# Designing a minibinder against a fungal phytase-like domain

A single phenylalanine is the only aromatic residue in this site, which is otherwise built from small and polar side chains on strands and loops. It belongs to a phytase-like domain-containing protein from Didymosphaeriaceae, the target of an 87-residue minibinder. All structures and changes in binding described here were computed, and none was measured.

Target sequence, possibly one domain of the protein: MRTSHLHTIQSPSPIFNMYTFITLTALFAASLAAPAKHARQTLPTLNFAVSNDASGANVGSSILADGNAVTFLHDFAGTALDRNGRIIATSIQSTSNGAGIFCIIRDGEGKQVGLLNEQKTFADLDGQESAVETDVSDFTLLCEA

Starting binder: MEKRVKLNESFQEKISKVKSLGYPNVLYDVQPNYLLAYFYDPEGFAKGKLFILLLSDGSANVNIVAVKGHEKEMKKVFEEVIKVLEA

Predicted structure:
């Protein structure tokens, strides 16, 4: 017997669920905000660049290998890759050696489209032999050591 | 196109030799650990990109990207650069 009928005897109220969600959200947010066990200098950083090889735009960035995903929109808004609020690119490459780091690039649906590690320092973002401009705004990069 | 090559000289010496190939209409960005080169036709349209990255074991990754219609020319660049790096 589900107590959802009796304890939630009021019609299924969003208010009751909202209090529960708020509590869970706070715990989850606190977890994400506490990478405090690692000093910043103990986590390596990958330097990388994203390129639109059809236009010649190339913009560098860096990412801490802490397992947090960063969107390309967040990193490249307002740069030479930004075309009317969308990030247009063809490829990504490491600009540091990446020793001990591996990275996954995923599209906006979460599908892996590329990998960077010490041996693989380049990935197509467009899935094509020749450079084809692609909206990568919702792509993510996640690196771990 | 991508290839890892062993270097028998310092990275900087090899990059200097690559630039000495004298390609026209190229914009270079040279750093201690990489070379980026964008190739343009005489009208200023992009033809492709060469990227050379020094790895932690002292080898280099060489990568070339061609804009559509320039695949043969950029493949020739790739082959010439590899020859210089391996020499």
């Amino acid at each position: 017997m589900r107590t959802s009928h009796l304890h939630t005897i009021q019609s299924p109220s969003p208010i009751f669920n909202m209090y529960t969600f708020i509590t869970l959200t706070a715990l989850f947010a606190a977890s994400l905000a506490a990478p405090a066990k690692h000093a910043r200098q103990t986590l390596p950083t990958l330097n990388f660049a994203v390129s639109n090889d059809a236009s010649g735009a190339n913009v560098g960035s860096s990412i801490l290998a802490d397992g947090n995903a960063v969107t390309f929109l967040h990193d490249f808004a307002g740069t030479a890759l930004d075309r009317n609020g969308r990030i247009i690119a063809t490829s990504i490459q490491s600009t540091s050696n990446g020793a001990g780091i591996f990275c996954i690039i995923r599209d906006g649906e979460g599908k892996q489209v590329g990998l960077l590690n010490e041996q693989k320092t380049f990935a197509d973002l467009d899935g094509q032999e020749s450079a084809v401009e692609t909206d990568v705004s919702d792509f993510t990069l996640l690196c771990e050591a | 196109m991508e290839k890892r090559v062993k270097l028998n000289e310092s990275f900087q010496e090899k990059i200097s030799k690559v630039k000495s190939l004298g390609y026209p209409n190229v914009l270079y960005d040279v750093q201690p650990n990489y070379l980026l080169a964008y190739f343009y036709d005489p009208e200023g349209f992009a033809k492709g990109k060469l990227f050379i990255l020094l790895l932690s074991d002292g080898s280099a990754n060489v990568n070339i990207v061609a804009v559509k219609g320039h695949e043969k020319e950029m493949k020739k660049v790739f082959e010439e650069v590899i020859k210089v790096l391996e020499a």

The starting binder had no dependable pose on the target. Each candidate carried edits to the current lead and was compared with it.

## Leu55→Lys

Leu55, in the binder's fourth strand, had no assignable contacts. With lysine engineered in, the target was predicted to find the binder a looser partner. The pose stayed uncertain, leaving no structural explanation, and the edit was dropped.

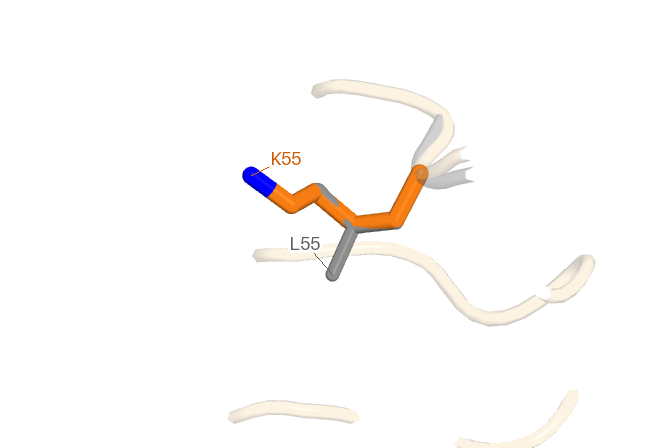
Leu55→Lys, with the old binder laid onto the new pose, old side chain gray and new orange; target residues, blue in these close-ups, are too distant to appear. Throughout, dashed lines are the polar contacts of just the one model drawn; a bond that most other predictions lack is treated as absent in the text.

## Tyr38→Ser, Val65→Arg and Glu71→Arg

These edits fell in the third strand, fifth strand and second helix, none with known contacts. The candidate showed a predicted affinity loss and was discarded. It added considerable positive charge, but without a credible pose I could not blame that.

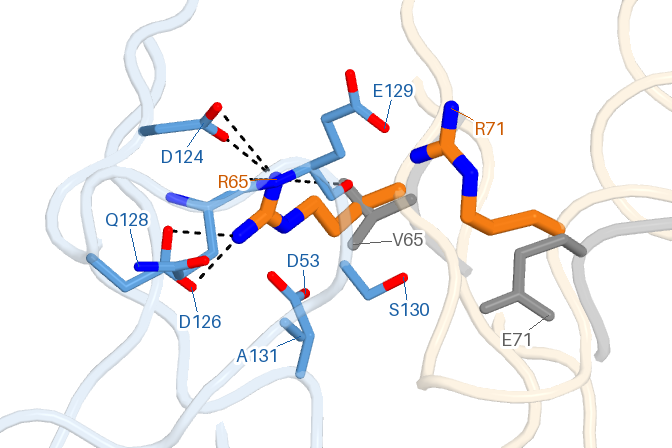
Val65→Arg and Glu71→Arg, with target residues including Asp53, Asp124, Asp126 and Glu129.

## Glu2→Arg, Tyr38→Ile and Asn61→His

Glu2, Tyr38 and Asn61 lay in the first, third and fifth strands, again without defined partners. This variant was expected to associate less readily than the current lead. It remained unplaced, for reasons the model did not reveal, and was set aside.

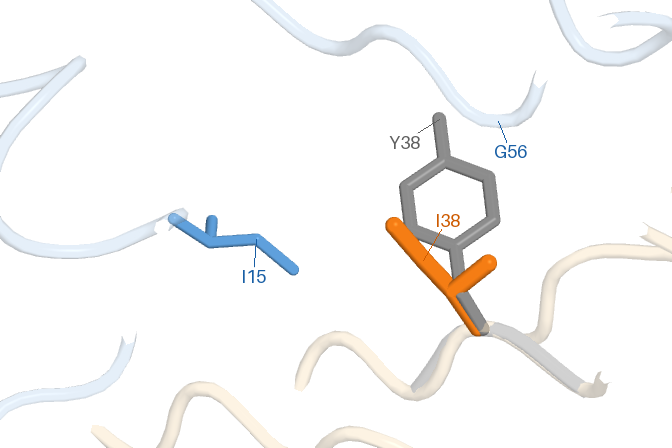
Tyr38→Ile with target Ile15 and Gly56, the old binder laid onto the new pose.

## Tyr34→Phe and Phe51→His

Neither aromatic, in the third and fourth strands, had an established contact. Against the current lead, the pair was predicted to make a poorer binder. Removing one ring's hydroxyl and making the other ring polar produced no reliable pose, so neither edit was kept.

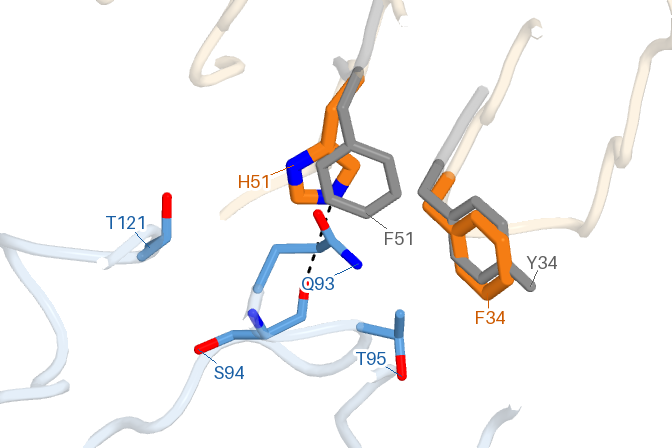
Phe51→His and Tyr34→Phe with target Gln93, Ser94, Thr95 and Thr121.

## Lys68→Gly

Lys68 sat in a loop with no identified partner. Given glycine there, the target was predicted to find an essentially unchanged partner. Gly68 grazed the target's Ser130, apparently too lightly to matter, and the starting design remained the lead.

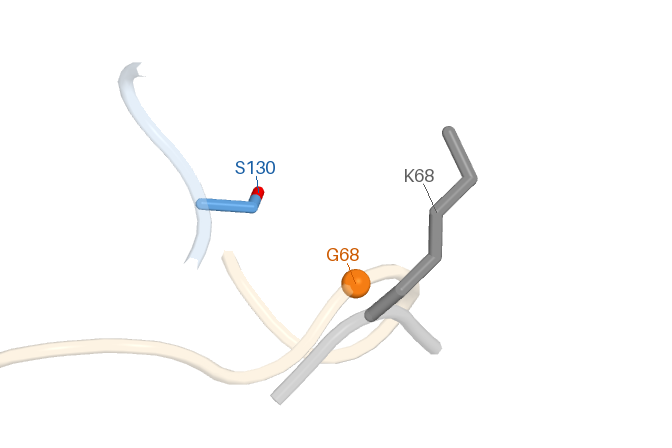
Lys68→Gly with target Ser130.

## Leu54→Asn

Leu54, in the fourth strand, likewise had no defined contacts. The prediction was a loss of affinity, and the edit was dropped. No trustworthy pose emerged; asparagine suits strands poorly and may have disturbed the binder's own sheet.

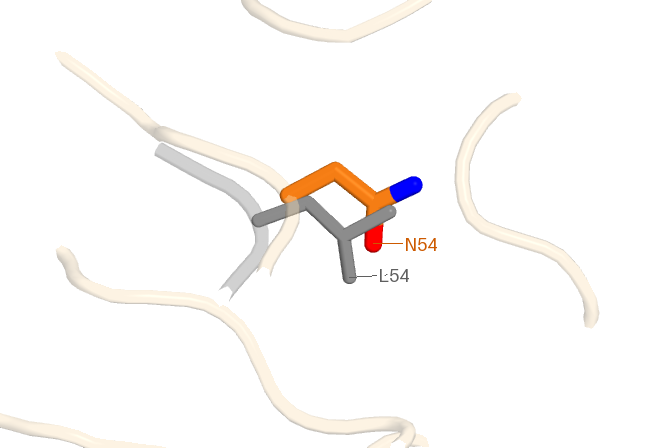
Leu54→Asn, with no target residue near enough to draw.

## Asn25→Tyr, Tyr34→Leu and Leu53→Phe

Asn25 lay in a loop, Tyr34 and Leu53 in the third and fourth strands, all without known partners. The variant was predicted to associate far more readily and became the current lead.

An interface now appeared. The binder's Phe53 lay against the target's Ser94, Thr95, Ser96 and Thr121, and Leu34 also met Thr95, while Tyr25 made no lasting contact. Threonine methyl groups offer nonpolar surface that a flat ring and a leucine could plausibly cover, although this candidate alone could not apportion the credit.

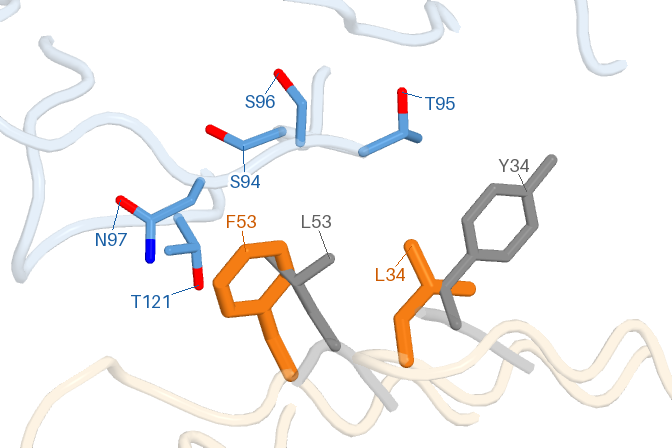
Leu53→Phe and Tyr34→Leu with the target's Ser94 to Asn97 and Thr121.

## Leu55→Glu and Val67→Ile

Leu55 now rested against the target's Gln119, and loop residue Val67 brushed its Asp53 and Ala54. These edits were predicted to leave a far poorer binder and were rejected. The defined pose vanished. Both charged replacements tried at 55 had accompanied losses, suggesting a preference for nonpolar character, though Ile67 may have contributed here.

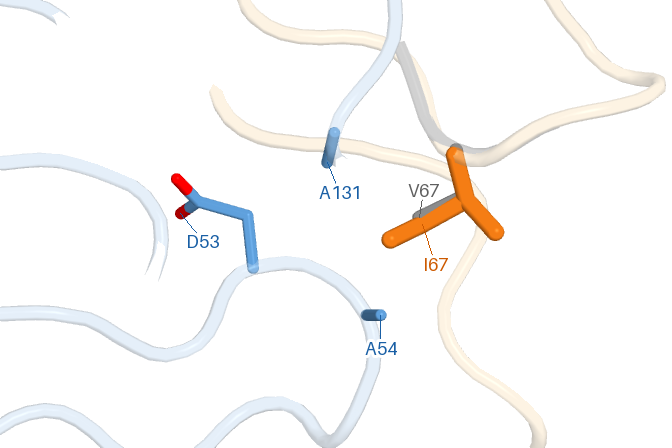
Val67→Ile with target Asp53, Ala54 and Ala131, the variant laid onto the earlier pose.

## Arg4→Asn and Ser56→Gln

Arg4, in the first strand, hydrogen-bonded to the target's Gln119, and loop residue Ser56 to its Glu118. With both replaced, the target was expected to find a much looser partner. The pose again became unreliable, and the lead stood. Asparagine may have been too short, or glutamine too long, to preserve those bonds.

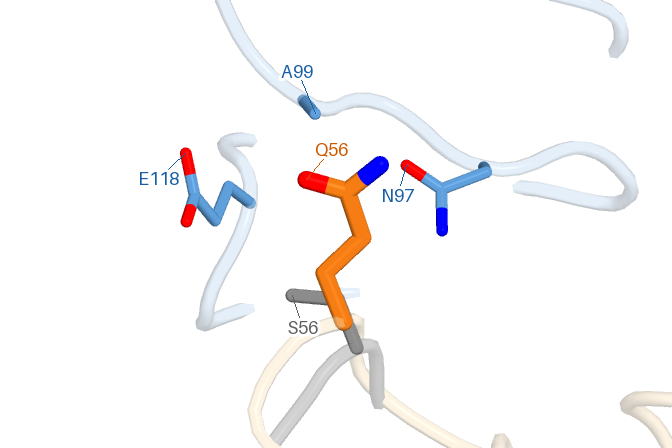
Ser56→Gln with target Asn97, Ala99 and Glu118.

## Phe51→Ser and Ala66→Ile

Phe51 nestled against the target's Gln93, Thr121 and Phe122, while Ala66, in the fifth strand, made a main-chain hydrogen bond with the backbone of its Ala131. The candidate gave a large predicted affinity loss and was discarded.

Ile66 kept that bond and Ser51 hydrogen-bonded to Gln93, but the pose shifted and the binder's Lys49 lost the target's Asp53, Ser91 and Gln93. Removing the ring probably cost important packing, though bulk at 66 was also suspect.

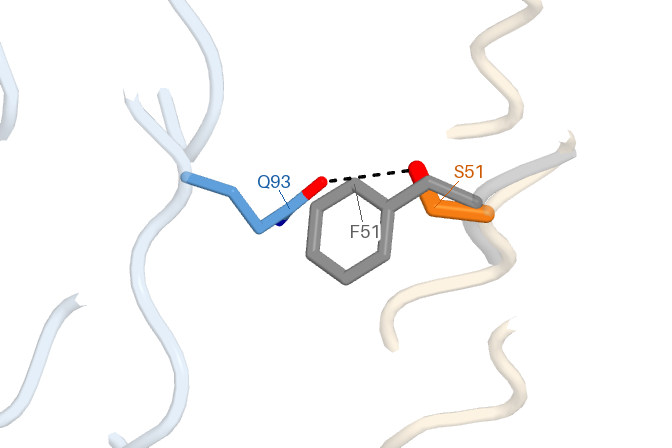
Phe51→Ser with target Gln93, the old binder laid onto the new pose.

## Gln31→Ser and Ala46→Pro

Gln31, in the second strand, skimmed the target's Thr95, and loop residue Ala46 lightly met its Asp53 to Gly56. The variant was predicted to associate less readily and was not kept. Ser31 had no stable partner, Pro46 leaned on the target's Ser55, and the binder's Phe51 lost the target's Phe122. Proline's rigidity may have altered how the neighboring strand sat.

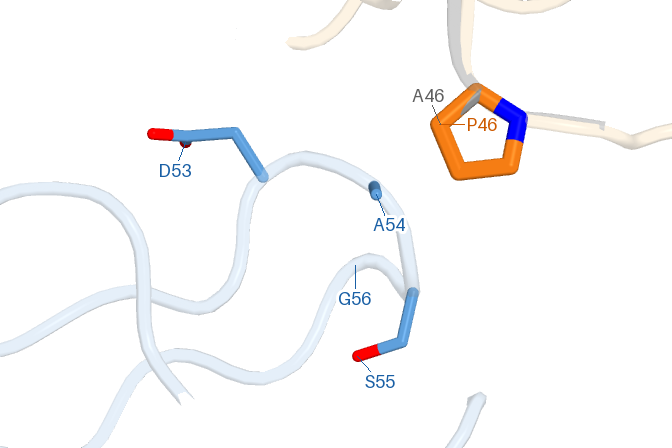
Ala46→Pro with the target's Asp53 to Gly56, the old binder laid onto the new pose.

## Leu36→Val, Tyr38→Leu and Asn63→Asp

Leu36, in the third strand, had no persistent contact. Tyr38 lay against and hydrogen-bonded to the target's Asn58, and fifth-strand Asn63 touched its Phe122. Together the edits were predicted to make a poorer binder, so the lead stood.

Neither Val36 nor Leu38 engaged the target, Asp63 still met Phe122, and the pose shifted, with the binder's Phe51 losing Thr121. The missing tyrosine or a new charge beside an aromatic ring could each explain this.

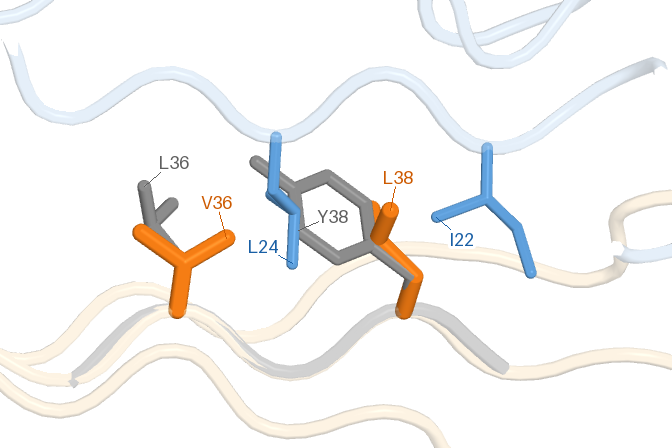
Tyr38→Leu and Leu36→Val with target Ile22 and Leu24, the old binder laid onto the new pose.

## Phe53→Ala and Ala66→Gln

Phe53 covered the target's Ser94 to Ser96 and Thr121, and Ala66 held the backbone bond to its Ala131. With these edits, the target was predicted to find a far looser partner. No credible pose survived, and both were dropped. Alanine could hardly fill the ring's place, but position 66 had again grown too.

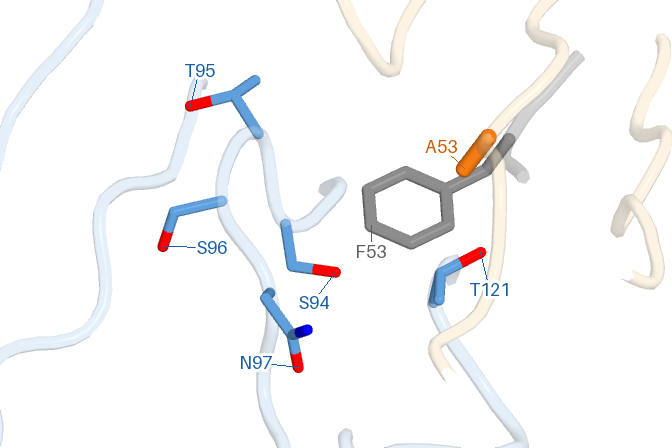
Phe53→Ala with the target's Ser94 to Asn97 and Thr121.

## Arg4→Ser and Ala66→Met

Arg4 and Ala66 were bonded to the target's Gln119 and Ala131, respectively. The computed affinity loss was large, and the candidate was rejected. Ser4 reached nothing consistently. Met66 kept the backbone bond and touched the target's Glu129, which also gained a salt bridge from the binder's Lys75. These additions apparently could not offset losing arginine's reach, enlarging residue 66, or both.

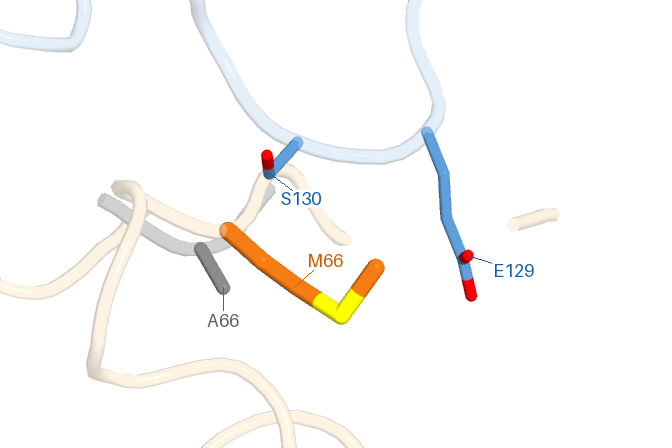
Ala66→Met with target Glu129 and Ser130.

## Leu36→Asn

Leu36 still made no regular contact with the target. The asparagine variant was predicted to associate more readily and became the current lead.

Asn36 hydrogen-bonded to the target's Gln93, and the binder's Asn33 gained a bond to the Thr95 backbone. The gain came despite the binder's Tyr38 losing its hydrogen bond to Asn58 and Lys49 losing Asp53 and Ser91. An amide can both donate and accept hydrogen bonds, which probably suited the glutamine opposite as neither leucine nor valine could.

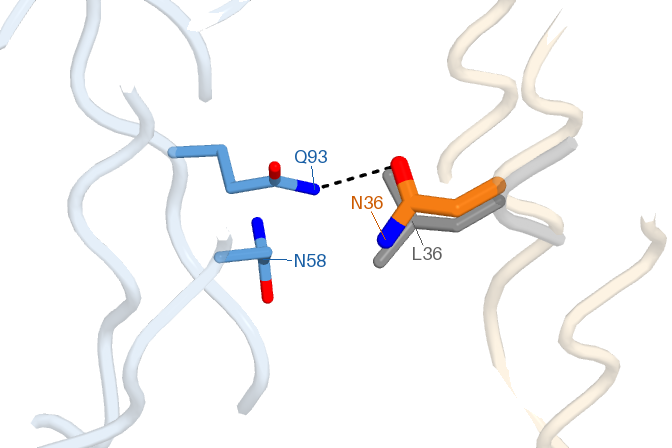
Leu36→Asn with target Asn58 and Gln93.

## Gly22→Lys, Phe51→Met and Phe53→Leu

Loop residue Gly22 had no steady partner, while the two phenylalanines spanned the target's Gln93 to Ser96, Thr121 and Phe122. The edits were predicted to leave a much poorer binder and were discarded.

Lys22 stayed unengaged, Leu53 kept the ring's neighbors, and Met51 lost Thr121. The binder's Asn33 lost its bond to Thr95, while Glu2 and Asn63 gained bonds to the target's Thr121 and Tyr38 regained its bond to Asn58. I suspect flexible aliphatic chains fitted less snugly than rings, although replacing the glycine may also have strained its loop.

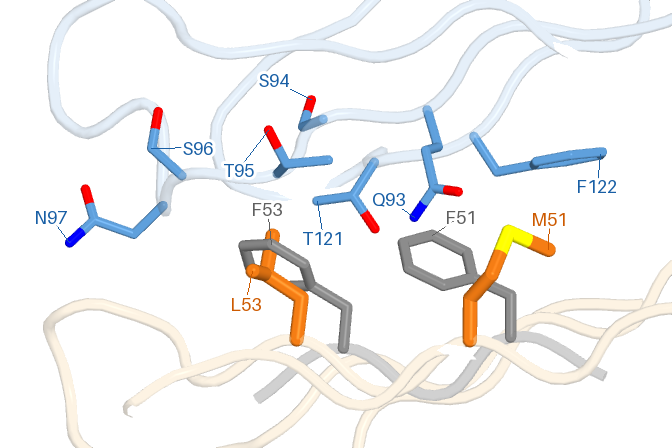
Phe53→Leu and Phe51→Met with the target's Gln93 to Asn97, Thr121 and Phe122.

## Phe53→Ser

Here only Phe53 changed, the ring lying over the target's Ser94 to Ser96 and Thr121. With serine in its place, the target was predicted to find a far looser partner, and the lead stood.

Ser53 touched and hydrogen-bonded to Thr121 but abandoned the rest. The binder's Ser56 gained packing against Glu118, while Lys49 lost its bond to Gln93. This isolated position 53 and, consistent with the alanine and leucine variants, suggested that broad aromatic coverage was worth more than a hydrogen bond.

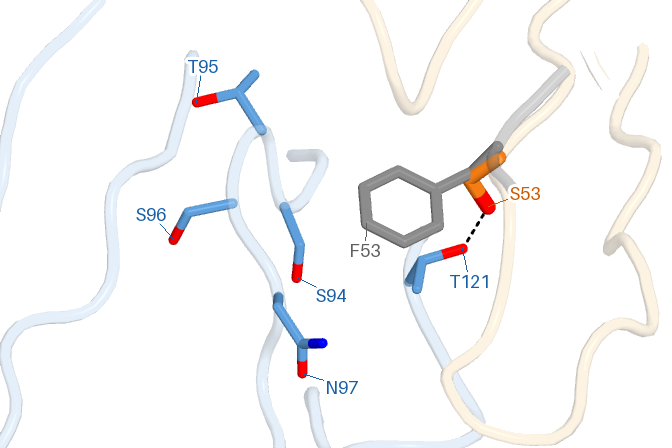
Phe53→Ser with the target's Ser94 to Asn97 and Thr121.

## Leu27→Lys and Asn33→His

Leu27, in the second strand, had no stable contact, and loop residue Asn33 hydrogen-bonded to the target's Thr95 backbone. The candidate showed a large predicted affinity gain and became the current lead.

His33 preserved that bond, Lys27 stayed unengaged, and the binder's Glu71 gained a hydrogen bond to the target's Ser130. These modest changes did not explain so large a gain, and neither edit was tested alone.

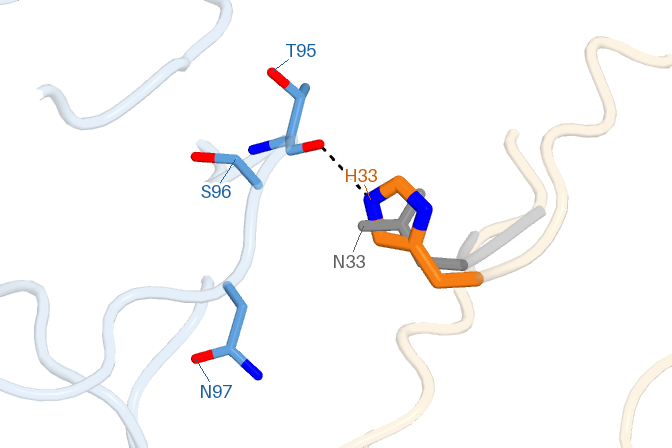
Asn33→His with target Thr95, Ser96 and Asn97.

## What this target wants from a binder

That candidate was the best overall, with a confidently modelled interface and far better predicted binding than the start. It carried Asn25→Tyr, Leu27→Lys, Asn33→His, Tyr34→Leu, Leu36→Asn and Leu53→Phe.

Final binder: MEKRVKLNESFQEKISKVKSLGYPYVKYDVQPHLLNAYFYDPEGFAKGKLFIFLLSDGSANVNIVAVKGHEKEMKKVFEEVIKVLEA

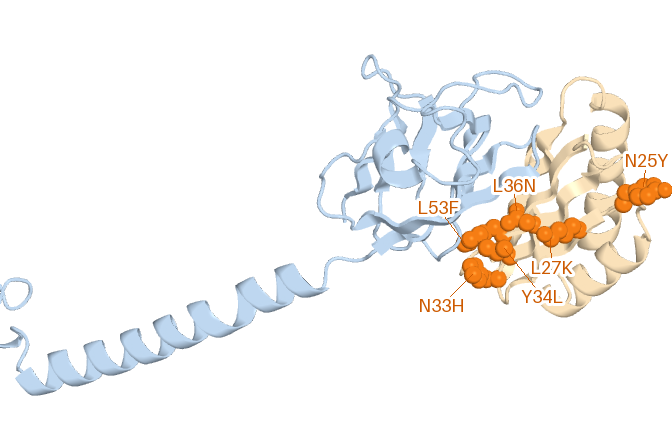
The final complex, target pale blue and binder pale orange, with side chains that differ from the start as orange spheres.

The predictions favored an aromatic center: binder Phe53 over the target's Ser94 to Ser96 and Thr121, and Phe51 against its Gln93, Thr121 and Phe122. Beside these, binder Leu34 covered Thr95, while Asn63 and Val65 met Phe122.

Around that center they favored polar groups matched to their partners, most clearly the binder's Asn36 opposite Gln93. Binder Arg4 bonded to Gln119, Ser56 to Glu118, His33 to the Thr95 backbone, Asn61 to Thr121 and the Gln119 backbone, and Glu71 to Ser130. Salt bridges joined binder Glu2 to the target's Lys120, and binder Lys49 to its Asp53, with Lys49 also bonding to the target's Ser51, Ser91 and Gln93.

The predictions most firmly disfavored giving up the ring at binder position 53. They also argued against replacing Phe51 or Tyr38, shortening Arg4, charging position 55 and enlarging Ala66, though most of that evidence came from combined edits. New contacts elsewhere did not rescue candidates that had lost a central ring.